User: The target is a DUF2505 domain-containing protein, and the binder is a 79-residue minibinder.

Target: MQIAGEHTYPYPVDAVFSILTDPDHILARHRFMGARNVRMLVHEQQEDDLVIQVAREVPAEVPHMLRKIIAEWNPVRQTERWTRQDNTWQTTLAFELKGIPVELQGTQTLEDHQGQTLHRVTLSLRCPLPIIGRKVADFMAVRIRDTLQGEFAHTENALRERGGAGQT

Starting binder: NSSSEDDEEEEEYFEKLFDKLVKLIKKLRKSPKFDEKLYKKIMKLAEEAIEEAEKLGNDEFLIIFAILYANVKFEYGNQ

Where do they meet?

Model: The target's site is largely hydrophobic, including M65, L66, I69, I132 and F139 on helices and I70, P101 and L129 in loops, alongside the charged K68 and K135. The binder engages it mainly through helices 1 and 3. All structures and binding effects here are computed, not measured.

User: What does F18S/F74I do to the binder?

Model: It is predicted to be severely damaging. Originally, F18 in helix 1 rests against target M65 and L66, and F74 in helix 3 against target P101. The mutant cannot be placed reliably, so lost aromatic packing is only a possible cause.

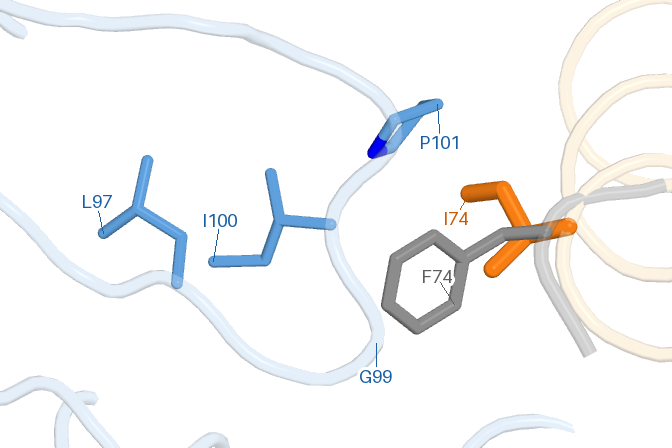
F74I near target G99, I100 and P101, with the old side chain gray, the new one orange and target residues blue. Only one of the repeated predictions is pictured each time, with dashes for its possible hydrogen bonds; the text follows the consensus of the predictions, so the two can differ.

User: And L62I/A70F, in helix 3?

Model: The prediction is that it is damaging. Position 62 still meets target K135, and F70 adds target L129 to P101. However, binder A66 and Y69 lose contacts, and N71 loses its hydrogen bond to the target's G99 backbone. The ring may crowd its neighbours.

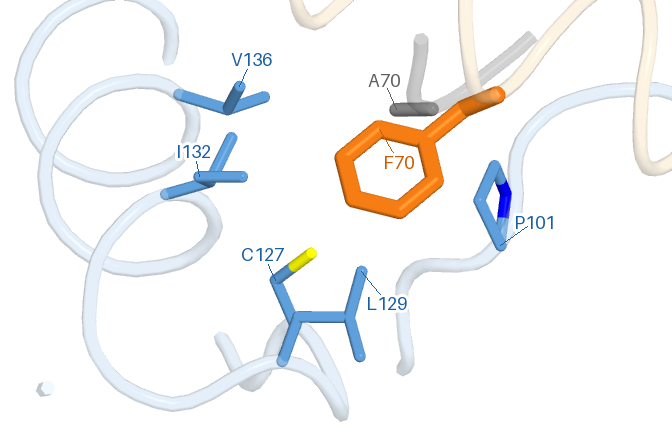
A70F beside target P101, L129 and I132.

User: How about V22I/I25W, in helix 1?

Model: This design is predicted to be very damaging. W25 reaches target I70 as well as I69, but position 22 loses target K68, and binder D19 loses its salt bridge to that lysine. Extra bulk perhaps shifts the helix.

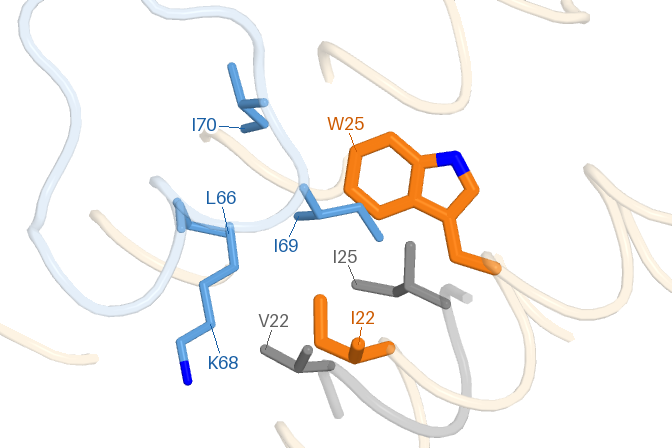
V22I/I25W with target K68, I69 and I70.

User: What happens with A66E/N71R?

Model: A damaging effect is predicted. Where alanine touched only target I132, E66 spans target L129 through I132 and hydrogen-bonds to the backbone there. R71, though, gives up asparagine's hydrogen bond and only grazes target I70. Bringing two charges against hydrophobic surface may cost more than the new bonds repay.

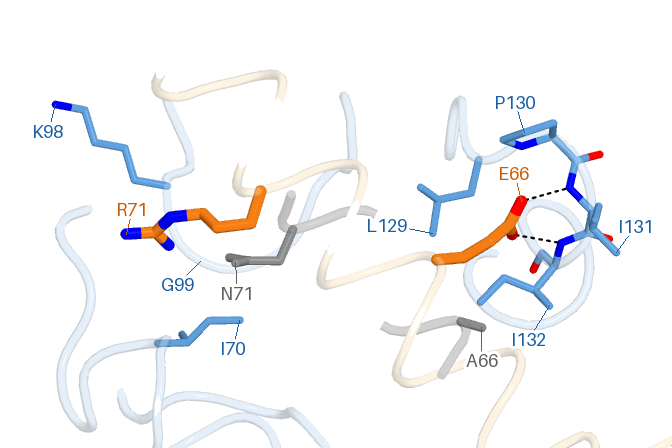
A66E/N71R with target I70, G99, I131 and I132.

User: And L62T/A70V?

Model: It is predicted to be tolerated, with no real change, so the starting binder remains the current lead. T62 lets go of target K135 and binder A66 of target I132, while V70 adds target L129 and V136 to P101. Gains and losses may cancel.

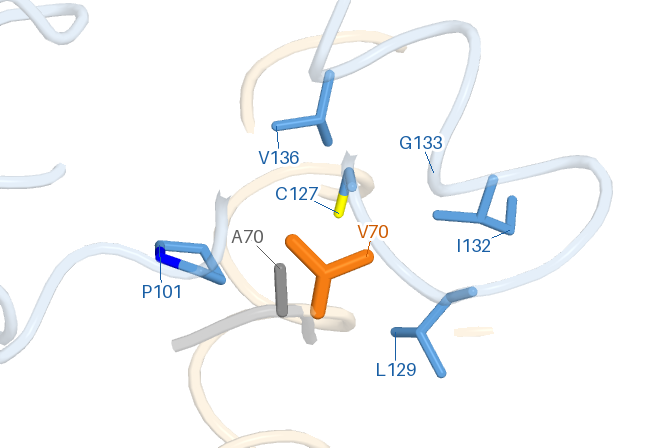
A70V among target P101, L129 and V136.

User: What about A66S/L68I?

Model: That pair is predicted to be damaging. S66 keeps target I132, I68 adds target L66 to I69, and binder V22 loses target K68. These shifts explain little, though serine and isoleucine both favor helices less than the residues they replace.

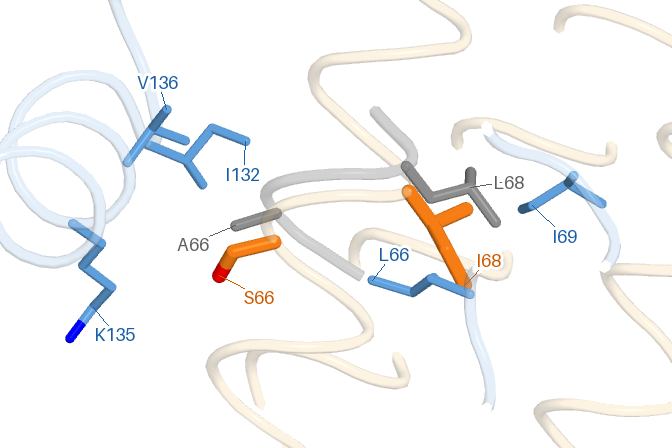
A66S/L68I with target L66, I69 and I132.

User: How does E15K/Y69F fare?

Model: It is predicted to be neutral and is not kept. Position 15 skims target M65 with either charge, and F69 covers target L129 and I132 as tyrosine did, suggesting the hydroxyl is dispensable.

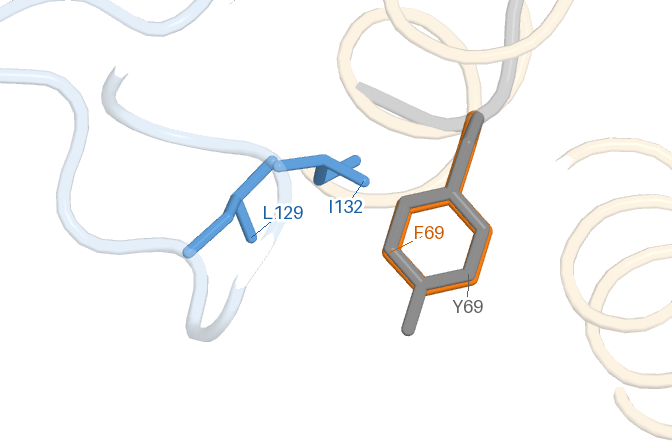
Y69F beside target L129 and I132.

User: And F61Y/L62F?

Model: Predicted to be tolerated, it leaves the current lead in place. Position 61 still lies against target M65, and position 62 against target K135, so the larger side chains find no new partners.

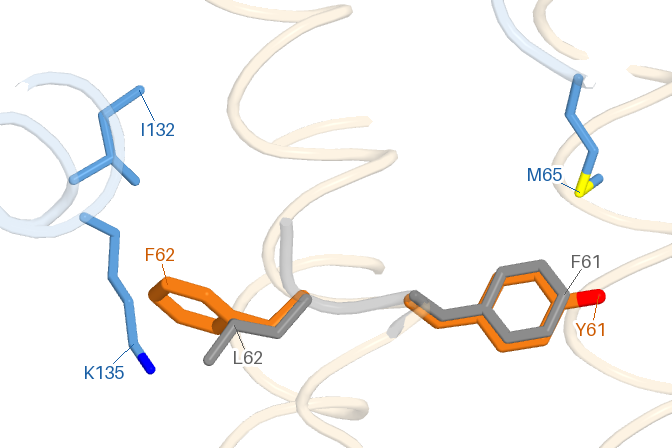
F61Y/L62F with target M65 and K135.

User: What does E47M/K73Y do?

Model: It is predicted to be advantageous and becomes the current lead. Position 47, in helix 2, has no stable target contact before or after. Y73 meets target L129 as lysine did, and an uncharged ring may suit that leucine better. Binder F74 gains target P128, while N71 loses its hydrogen bond. Neither mutation can be credited alone.

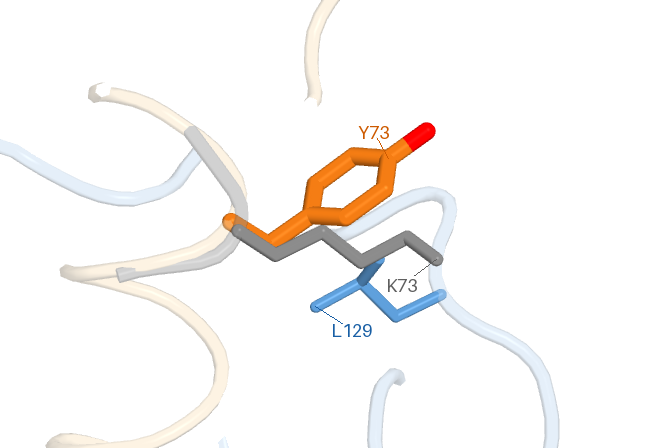
K73Y beside target L129.

User: What about adding F18E/N71T?

Model: The predicted effect is strongly damaging. E18 keeps target M65 but loses L66, T71 loosens from target I70, and binder D19 and V22 both lose target K68. A carboxylate probably fits this oily patch poorly.

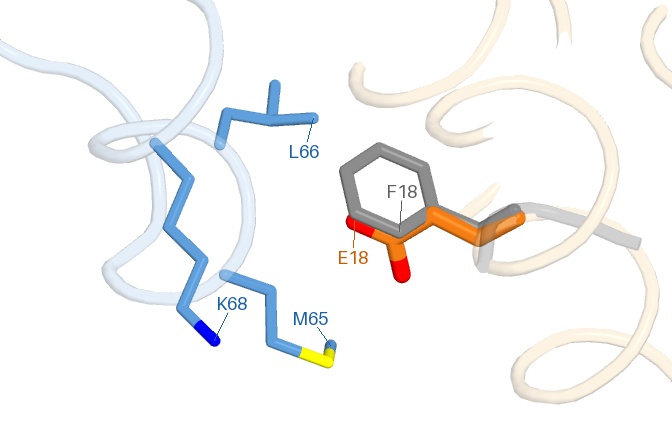
F18E near target M65, L66 and K68.

User: And F18W/Y73L?

Model: This is predicted to be damaging. W18 adds target I69, L73 retains target L129, and binder N71 regains its hydrogen bond. Yet the binder's D19 salt bridge goes, as do contacts from its I64 and Y69. Tryptophan may be too large here.

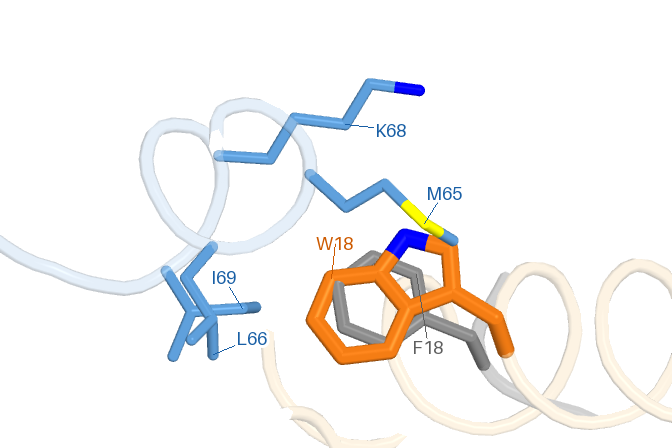
F18W near target M65, L66, K68 and I69.

User: How about I63M/L68Y?

Model: It too is predicted to be damaging. M63 holds target F139 but loses K135, and Y68 meets only target I69, as leucine did. Binder A66 and Y69 lose target I132 and L129 respectively, hinting that helix 3 sits less snugly.

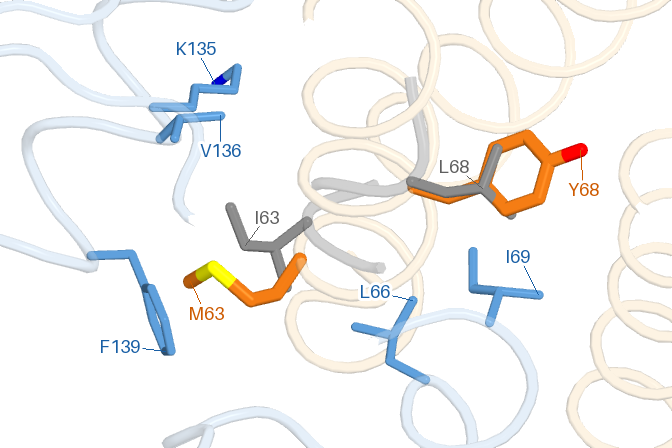
I63M/L68Y with target I69, K135 and F139.

User: What happens with N71V/F74G?

Model: The design is predicted to be advantageous, and both mutations join the current lead. V71 keeps the contact with target I70, while G74 merely brushes target P101, where phenylalanine covered P101, V102 and P128. Nonpolar valine may suit the isoleucine better than asparagine, but the contacts do not explain the gain, and neither mutation appears alone.

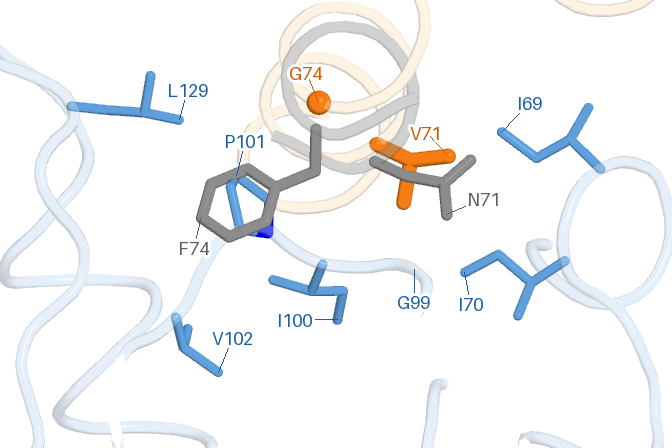
N71V/F74G with target I70, P101 and V102.

User: And E15M/A66Y?

Model: Predictions mark it as damaging. M15 settles against target M65, which glutamate only skimmed, and Y66 adds target K135 to I132. Binder L62 and I63 lose that lysine, so despite gains elsewhere, tyrosine may displace existing packing.

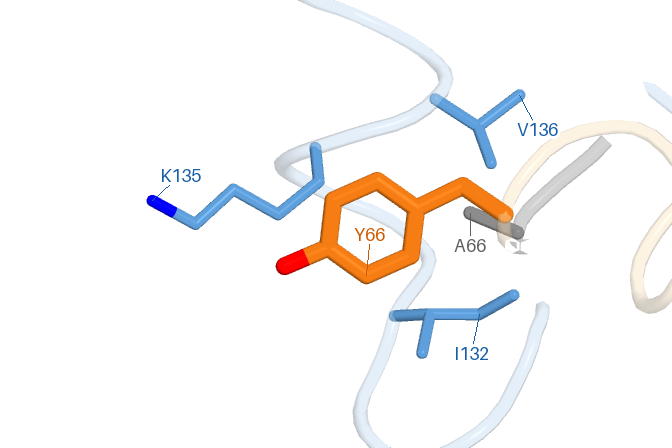
A66Y beside target I132, K135 and V136.

User: What about A66K/I67F?

Model: It is predicted to be highly damaging. F67 extends beyond target L66 and F139 to neighbours including V62, I100 and M140. K66 reaches target K135, which binder L62 loses. Adjacent positive charges or an overcrowded ring could be responsible.

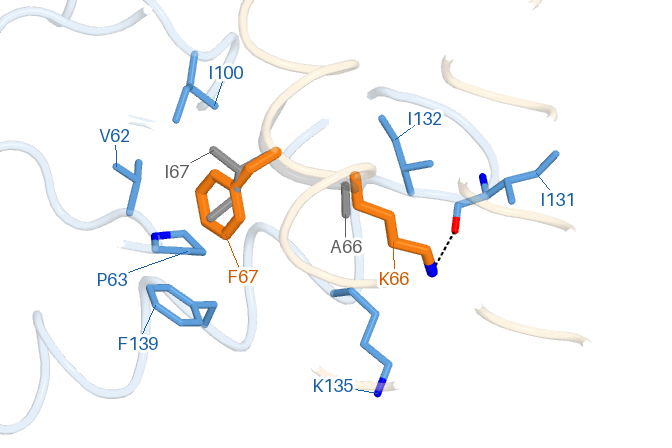
A66K/I67F with target V62, I100, K135 and F139.

User: Which design is best overall?

Model: The one carrying E47M/N71V/K73Y/F74G, predicted to be far better than the start, with a confidently modelled interface. Here M47 touches target I131, and Y73 meets target P101 and L129.

Its sequence: NSSSEDDEEEEEYFEKLFDKLVKLIKKLRKSPKFDEKLYKKIMKLAMEAIEEAEKLGNDEFLIIFAILYAVVYGEYGNQ

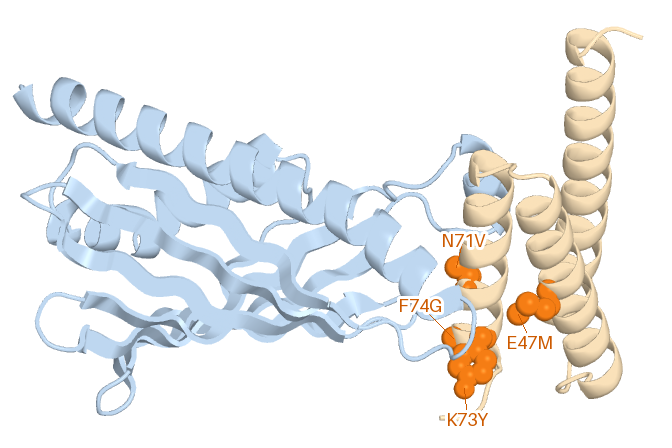
The whole complex, with the target pale blue, the binder pale orange and side chains changed from the start as orange spheres.

User: What does this target want from a binder?

Model: The predictions favor a closely fitted hydrophobic face, though paired mutations leave individual preferences uncertain. On helix 1, that means F18 against target M65 and L66, aliphatic V22 and I25 against target I69, and acidic D19 paired with target K68.

On helix 3, they favor aliphatic residues at 63, 64, 67 and 68, alanine at 66, something small at 70, and rings at 61 and 69, while 62 accepts more variety. V71 with G74 is favored, as is Y73 with helix 2's M47.

They argue against charge at binder positions 18 and 66, and against added bulk at 18, 25, 66, 67 or 70, even when it touches more of the target.